The site on transthyretin-like protein 46 from Trichinellida poses a mixed chemical problem: its strands and loops present aromatic and aliphatic side chains among charged residues and exposed backbone groups. A binder has to cover the nonpolar surface without stranding the polar groups beside it. Every structure and outcome described here is a computational prediction, and none is a measurement.

Target sequence: MLLHFTGVLFFIFSTTVHCDLQRVIVKGKLMCGDKPAANIALKLVDIDIGSDDVLDKKTTDKEGNFIVDGKTSEMTNIDPILKIYHDCVDYLPCQRRWKIKIPKQYINHEGSKNLKIMDLGTWNLEAHLKEDINCF

Starting minibinder, 70 residues: QHPDMFQFFAKKFKALGTSLDEELLFLQLYAEFYDQQDEKGQGEDLTEEEAEELYEEFMEMFKERYRELQ

Structure prediction before any mutation:
Amino acid sequence: MLLHFTGVLFFIFSTTVHCDLQRVIVKGKLMCGDKPAANIALKLVDIDIGSDDVLDKKTTDKEGNFIVDGKTSEMTNIDPILKIYHDCVDYLPCQRRWKIKIPKQYINHEGSKNLKIMDLGTWNLEAHLKEDINCF
Amino acid sequence: QHPDMFQFFAKKFKALGTSLDEELLFLQLYAEFYDQQDEKGQGEDLTEEEAEELYEEFMEMFKERYRELQ
Repeated sequence: MLLHFTGVLFFIFSTTVHCDLQRVIVKGKLMCGDKPAANIALKLVDIDIGSDDVLDKKTTDKEGNFIVDGKTSEMTNIDPILKIYHDCVDYLPCQRRWKIKIPKQYINHEGSKNLKIMDLGTWNLEAHLKEDINCF
Repeated sequence: QHPDMFQFFAKKFKALGTSLDEELLFLQLYAEFYDQQDEKGQGEDLTEEEAEELYEEFMEMFKERYRELQ
């Protein structure tokens, strides 16, 4: 009697919970036209129902370079997004926000042997898509 | 050993002589495309021929999405 109950409980425990340390590293350089975009605010976030979790916050340096490096421990894969806040386009009365989803290939899981860093390269903040204007 | 899929796509895409707006859409769509292939068990350990085939699929998605935004 007791052995059967213990066996069932053991199976339930062995299949229910597994948190995984997840780390995301993104680097790049931002330009505003032909000039480096310095002091641009960036947030690496994990999108969640209810509210976003901020994994890292940085600003670009004098040459427009940045690196964000955030980690968290979650039971399921995170949904990392890089948010970039800028006003490079002077004709708008508000600050624009770029949202760039980070592909799952750049989520580094606990025990990974080859740390993956997403190198965005150089991007120009003057780029825009028709639906990309977002005043906050 | 092999360049990852993002770097392979980015090199081929930029070699076409793309505008800033096209490059922004590329960046936004790549993650969506990669995650779709990952769900199918694709996107890792690709031969060059397999990467070329996936790039053509990506470009079909890109062209359709870019037309919708014009």

Helix 2 of the binder supplies most of the starting interface. Its L20, E23, L24, L25 and L27 cover target W98, I100, W123, N124 and A127 to L129, while its Y30, A31, Y34 and D35 meet target K101 and P103 to Q105. Each variant is compared with the incumbent, the best design so far, and all swaps refer to binder positions.

The verdict on D4S+A31I+E39D is a greatly impaired binder in prediction. The variant cannot be placed reliably on the target, so its contacts are unknown. In the incumbent, D4 hydrogen-bonds to target Y106, A31 rests against target K101 and P103, and E39 has no steady partner. A branched isoleucine may not fit where the alanine methyl sits.

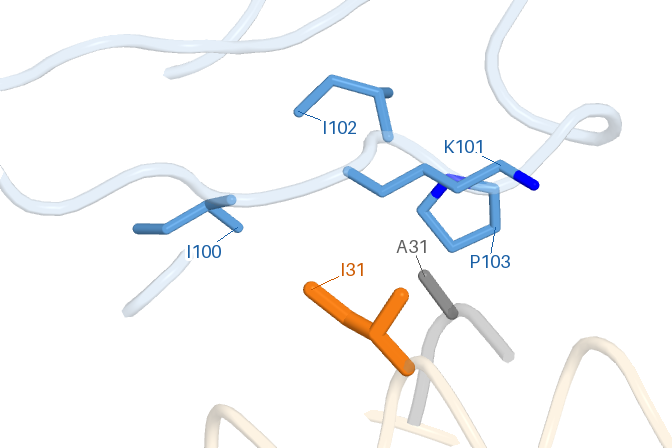
A31I beside target I100, K101, I102 and P103, with the old side chain gray, the new one orange and target residues blue. Dashes in these pictures mark polar contacts in a single prediction; the text counts only contacts that most of the models share.

Q7T+K14I+A31K+E39D is classed as strongly reducing predicted affinity. Again no dependable binding geometry emerges. Binder Q7 and K14, in helix 1, only graze target D119 and T122 beforehand. A lysine at position 31 would bring bulk and like charge next to target K101, a plausible but unisolated cause.

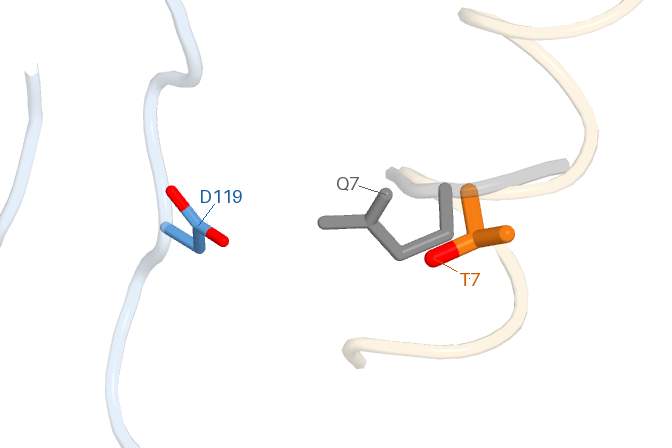
Q7T near target D119, with the variant laid onto the incumbent's pose.

Introducing A31Y+Y34H is predicted to lower binding sharply. The arrangement of the complex is uncertain. Both original residues lie against target P103, with binder Y34 also covering target K104 and Q105, so enlarging one and shrinking the other may spoil the fit around the proline.

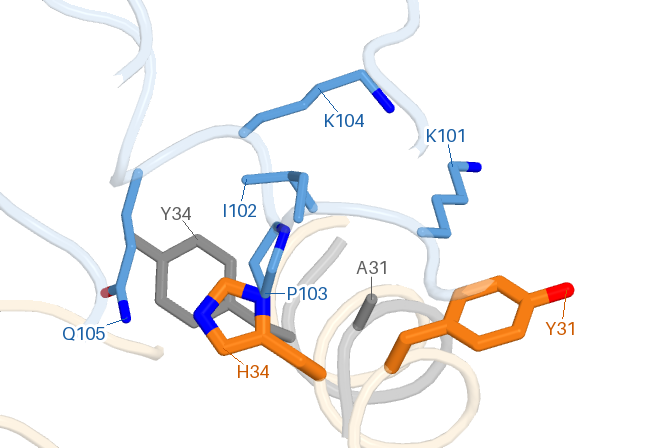
A31Y+Y34H with target K101 through Q105.

For K14S+L25F+A31I, the computed verdict is an impaired binder. Without a trustworthy pose, it is unknown whether phenylalanine preserves the contact of binder L25 with target L129. Enlargement of A31 is common to every variant so far, which suggests limited room there.

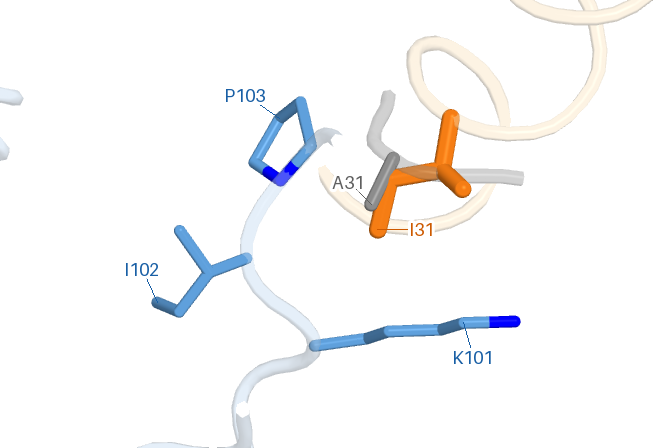
A31I with target K101, I102 and P103.

D21S+E23V is classed by the modelling as affinity-reducing. Binder D21 hydrogen-bonds to the backbone of target H128, whereas the shorter serine only brushes target L129 and E131. V23 keeps the contact with target W123 and adds W98, but binder L24 and L25 lose target A127 and L129, respectively. The added nonpolar contact apparently fails to compensate for a looser hold on this loop.

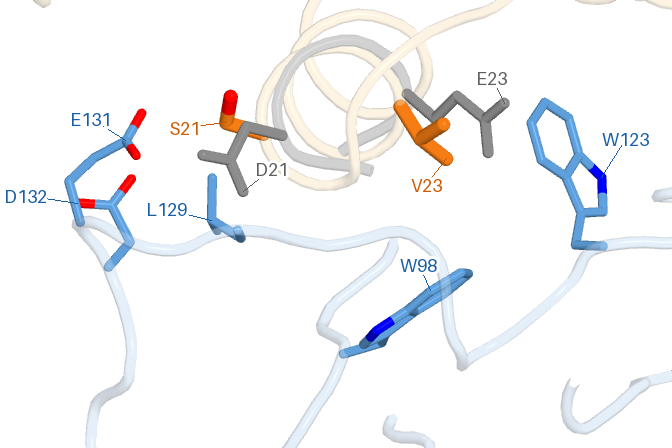
D21S+E23V with target W98, W123, L129, E131 and D132, the old binder laid onto the new pose.

Introducing L20A+E23D+Y34H+Q70N is expected to lower binding. The shortened A20 and D23 retain their target neighbours, and the terminal Q70 had little contact to lose. H34 hydrogen-bonds to target Q105 but no longer covers target K104, whose backbone also loses its bond to binder D35. Weaker engagement of that loop may outweigh gains elsewhere.

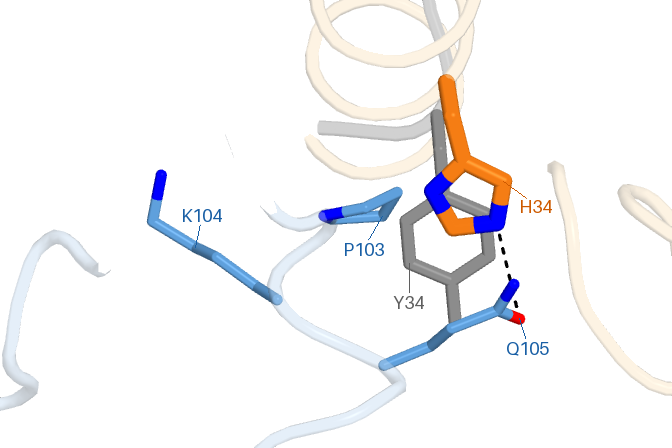
Y34H with target P103, K104 and Q105.

The verdict on A10K+D21N is a predicted improvement. A10 in helix 1 has no steady target contact, but lysine reaches the backbone of target D119 and L120, where carbonyl oxygens can accept hydrogen bonds from its ammonium group. Binder K14 also gains a bond to the backbone of target T122. Since N21 simply preserves the bond to target H128, K10 is the likelier contributor. Both swaps pass into the new incumbent.

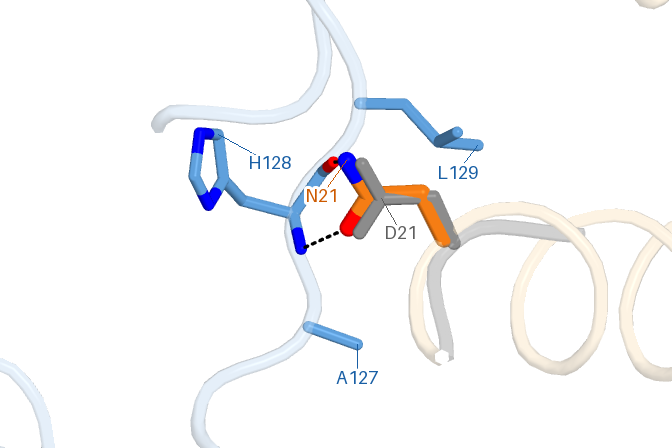
D21N with target A127, H128 and L129.

K10A+L20N+E44K is classed as reducing predicted affinity. Returning to alanine removes the backbone bonds just acquired, including that between binder K14 and target T122. N20 still lies against target N124 and A127, and loop position 44 loses only a glancing contact with target K116. This supports a role for K10, although replacing leucine with a polar amide may also carry a cost.

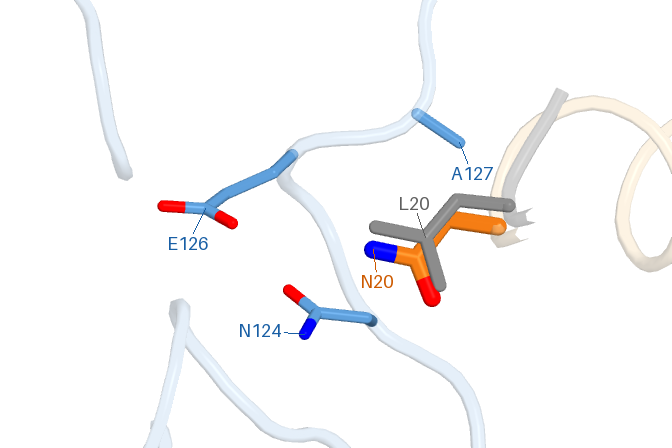
L20N with target N124, E126 and A127.

Introducing F6D+L24S+Y30Q+D35E is predicted to lower binding greatly. No reliable complex is obtained. In the incumbent, F6 covers target Y106, M118 and L120, L24 nestles among target W98 and A127 to L129, and Y30 lies on target P103. Making all these side chains smaller and more polar probably removes too much hydrophobic surface. Any effect of lengthening D35, which pairs with target K101, cannot be separated out.

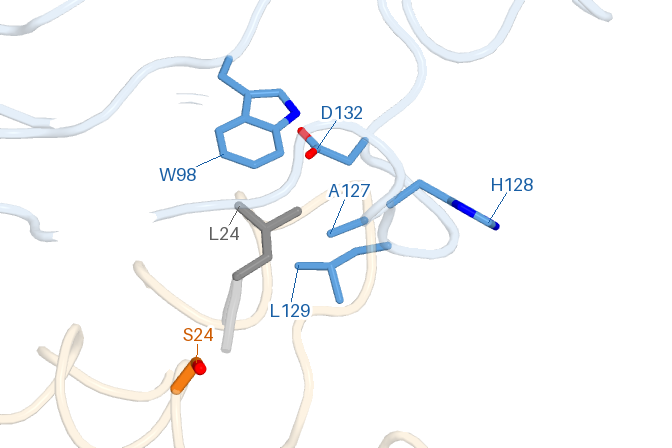
L24S with target W98, A127, H128, L129 and D132, the variant laid onto the incumbent's pose.

For F6L+L20R+L25M+Y30F, the modelled verdict is a severely impaired binder. L6 loses target Y106, M25 loses target L129, and F30, lacking a hydroxyl, keeps target P103 but gives up the hydrogen bond to target Q105. Helix 1 also sheds its bonds to target D119 and T122. R20 forms a salt bridge with target E126, which seems a poor exchange for such widespread losses.

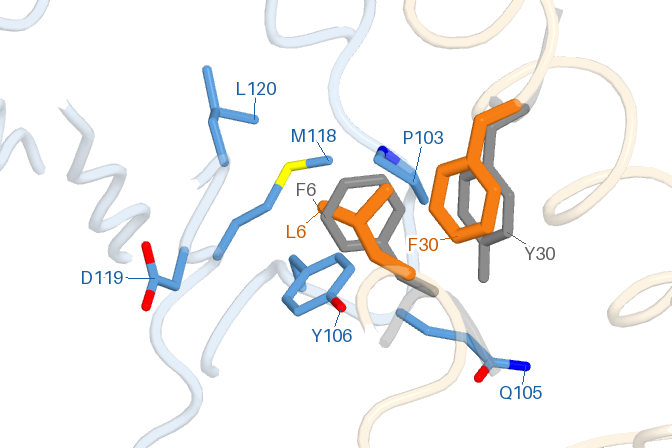
F6L+Y30F with target P103, Q105, Y106 and M118 through L120.

F6Y+Q7K+F26L falls in the strongly affinity-reducing class by computation. Y6 retains target M118 but loses Y106 and L120, perhaps because its hydroxyl is awkward in that nonpolar patch. K7 lacks the bond that Q7 now makes to the backbone of target D119, and L26 loses a faint contact with target W123. Binder K10 and K14 also lose backbone bonds, suggesting that helix 1 sits less well overall.

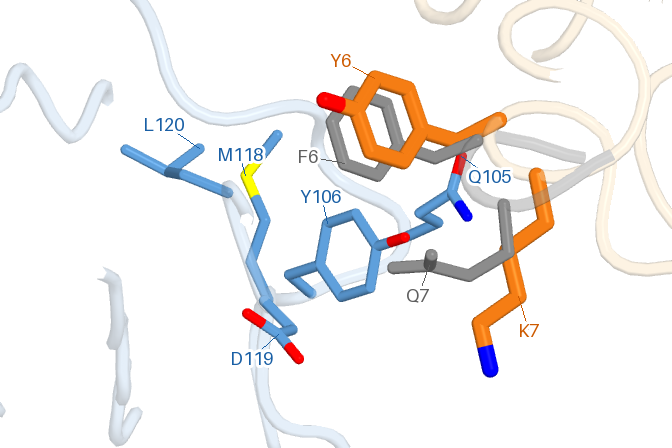
F6Y+Q7K with target Q105, Y106, M118, D119 and L120.

Introducing F13I+K14R+N21D+Y55F is predicted to raise binding. R14 and the restored D21 maintain the backbone bonds to target T122 and H128, while positions 13 and 55 make no steady target contact before or after. Binder F26 settles against target W123, but K10 loses its bond to target D119, keeping the one to L120. These contacts do not clearly explain the gain. The variant becomes the incumbent with all four swaps.

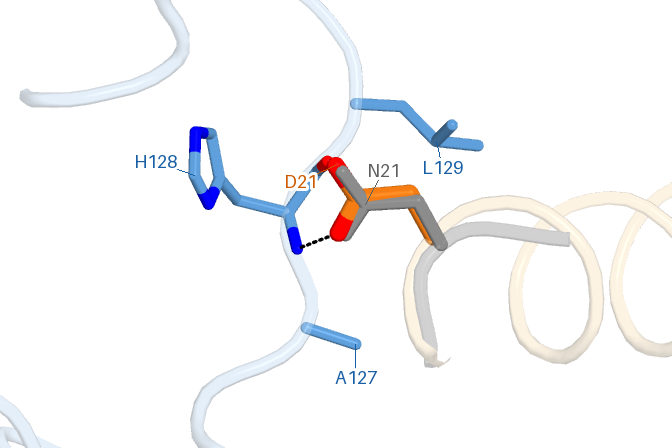
N21D with target A127, H128 and L129.

The predicted verdict on K10R+A31L is a much poorer binder. R10 stays against target W123 but lacks the lysine's bond to the backbone of target L120. L31 touches target K101 without retaining P103, and binder Y30 loses its hold on target Q105. Leucine may be wedging this part of helix 2 out of position, although either swap could account for the decline.

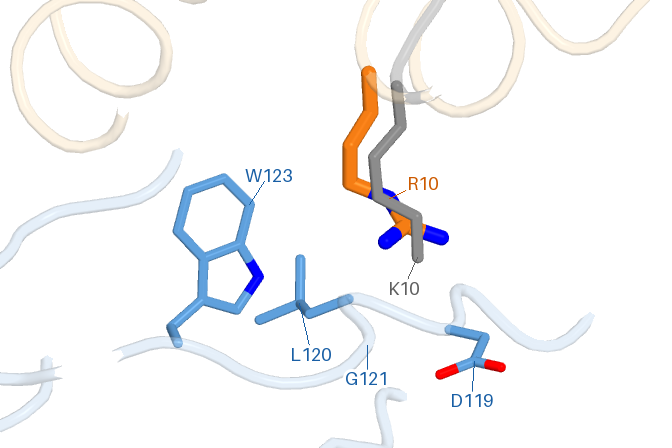
K10R with target D119, L120, G121 and W123.

D21G+D35E+L69F is classed as reducing computed affinity. Glycine, like serine earlier, forfeits the bond to target H128. E35 preserves the salt bridge with target K101 but loses the backbone bond to target K104, which suggests that length matters here as well as charge. F69 in helix 3 makes fuller contact with target L129, while binder L24 loses that same partner.

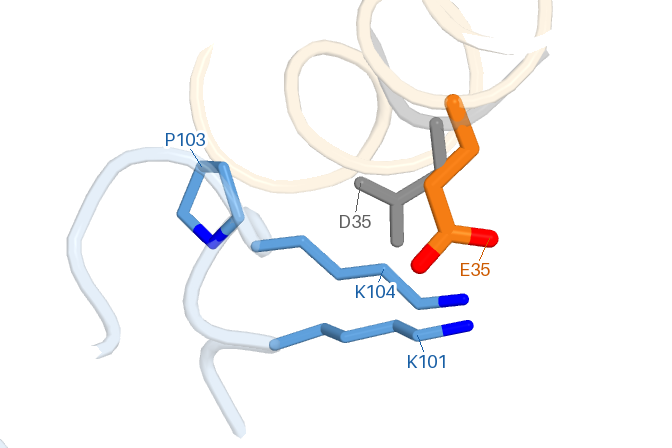
D35E with target K101, P103 and K104.

Introducing E23Q+E32D+Q42R is expected to raise binding. E32 has no steady partner, whereas the shorter D32 forms a salt bridge with target K101, taking over from binder D35, which keeps its backbone bond to target K104. Q23 skims target W123 as E23 does, and loop position 42 remains out of steady contact. The rearranged pairing may help, as may the less negative overall charge, but neither is isolated. All three swaps are carried forward.

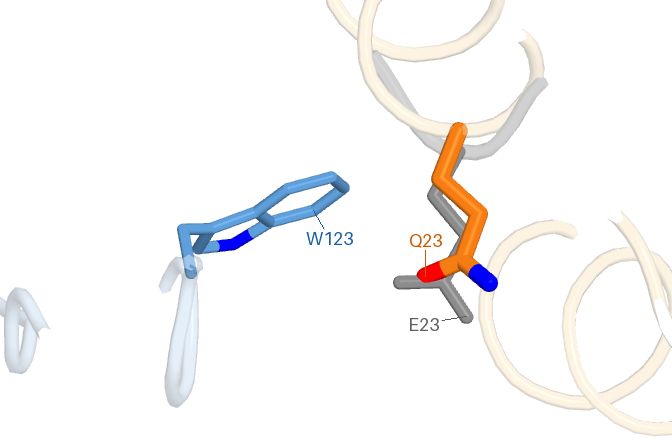
E23Q beside target W123.

For L24K+D32N+D35M, the verdict is a predicted impairment. K24 still reaches target W98, A127 and L129, but loses H128 and brings a charge into largely nonpolar surroundings. N32 reduces the salt bridge with target K101 to a hydrogen bond, and M35 lets go of target K104. Each change is a plausible cost, and a new salt bridge from binder D38 to target K104 does not rescue the variant.

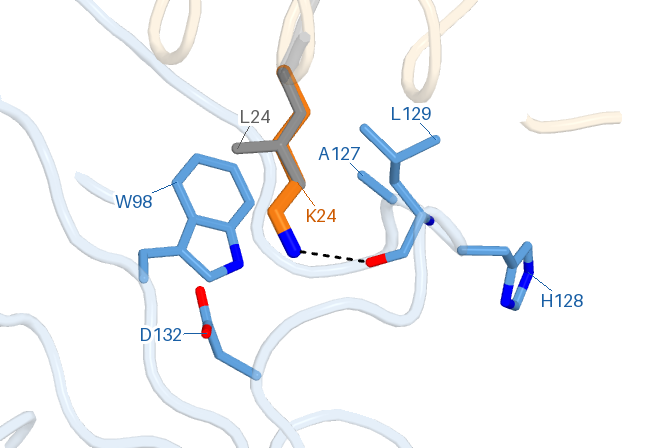
L24K with target W98, A127, H128, L129 and D132.

D4E+I13F+R14K+D32E is classed as roughly affinity-neutral in prediction. E4 keeps the hydrogen bond to target Y106, K14 keeps the one to target T122 while adding contact with W123, and F13 stays off the interface. E32 loses the salt bridge with target K101, so that pairing is either modest in value or offset by the other changes. The incumbent is retained.

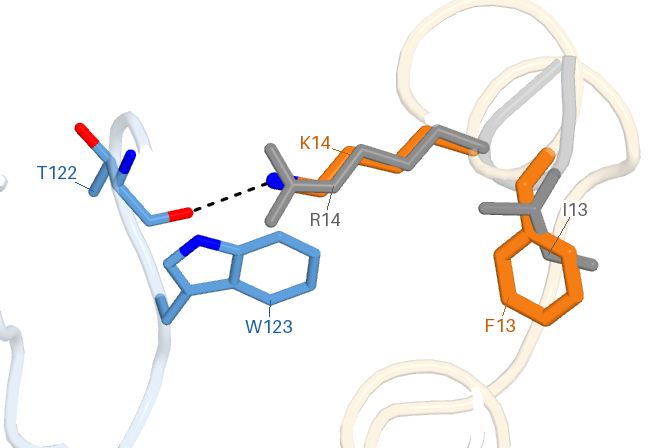
I13F+R14K with target T122 and W123.

Introducing L27F+A31F is predicted to lower binding sharply. Both rings touch more of the target: F27 adds target W98 and L120, and F31 adds target I100 and M118. However, binder Y30 leaves target P103, D32 loses target K101, and D35 trades its backbone bond to target K104 for a salt bridge with K101. The extra bulk appears to win local contact by unseating its neighbours.

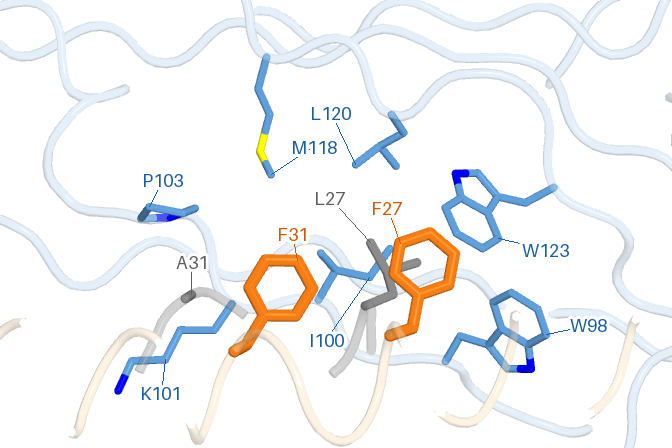
L27F+A31F with target W98, I100, K101, P103, M118, L120 and W123.

The best design overall is the incumbent established by E23Q+E32D+Q42R. It differs from the start by A10K+F13I+K14R+E23Q+E32D+Q42R+Y55F, ranks far above it in the predictions, and has a confidently modelled interface.

Final sequence: QHPDMFQFFKKKIRALGTSLDEQLLFLQLYADFYDQQDEKGRGEDLTEEEAEELFEEFMEMFKERYRELQ

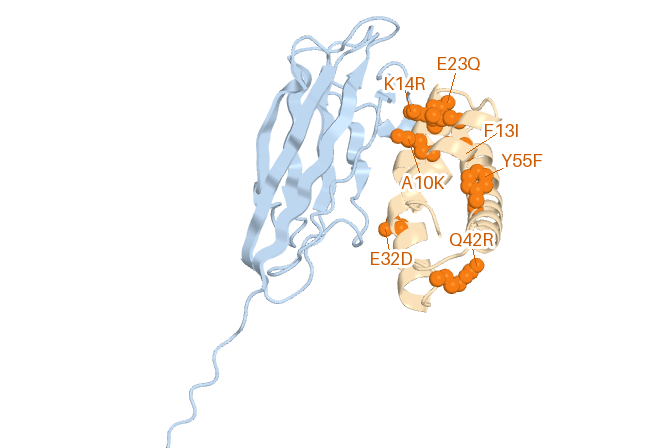
The whole final complex, with the target pale blue, the binder pale orange and side chains that differ from the start shown as orange spheres.

The predictions favor a binder with closely sized nonpolar side chains at the centre of the interface: phenylalanine at position 6 against target Y106, M118 and L120, and leucines at 20, 24, 25 and 27 across the surface formed by target W98, I100, W123, N124 and A127 to L129. Around target P103 and Q105, they favor alanine at binder position 31, with tyrosines at 30 and 34.

They also favor polar side chains that reach the target's backbone: glutamine at 7 for D119, lysine at 10 for L120, lysine or arginine at 14 for T122, aspartate or asparagine at 21 for H128, and aspartate at 35 for K104. Either acidic residue at position 4 suits target Y106, and aspartate at 32 offers a salt bridge to target K101 that appears optional.

Because the swaps come in groups, these preferences are inferences. The most consistent is to avoid enlarging position 31, since every variant that does so is predicted to bind less well. The predictions also argue against more polar replacements at 6 and 24, very short side chains at 21, and new side-chain contacts gained at the expense of hydrogen bonds to the target's backbone.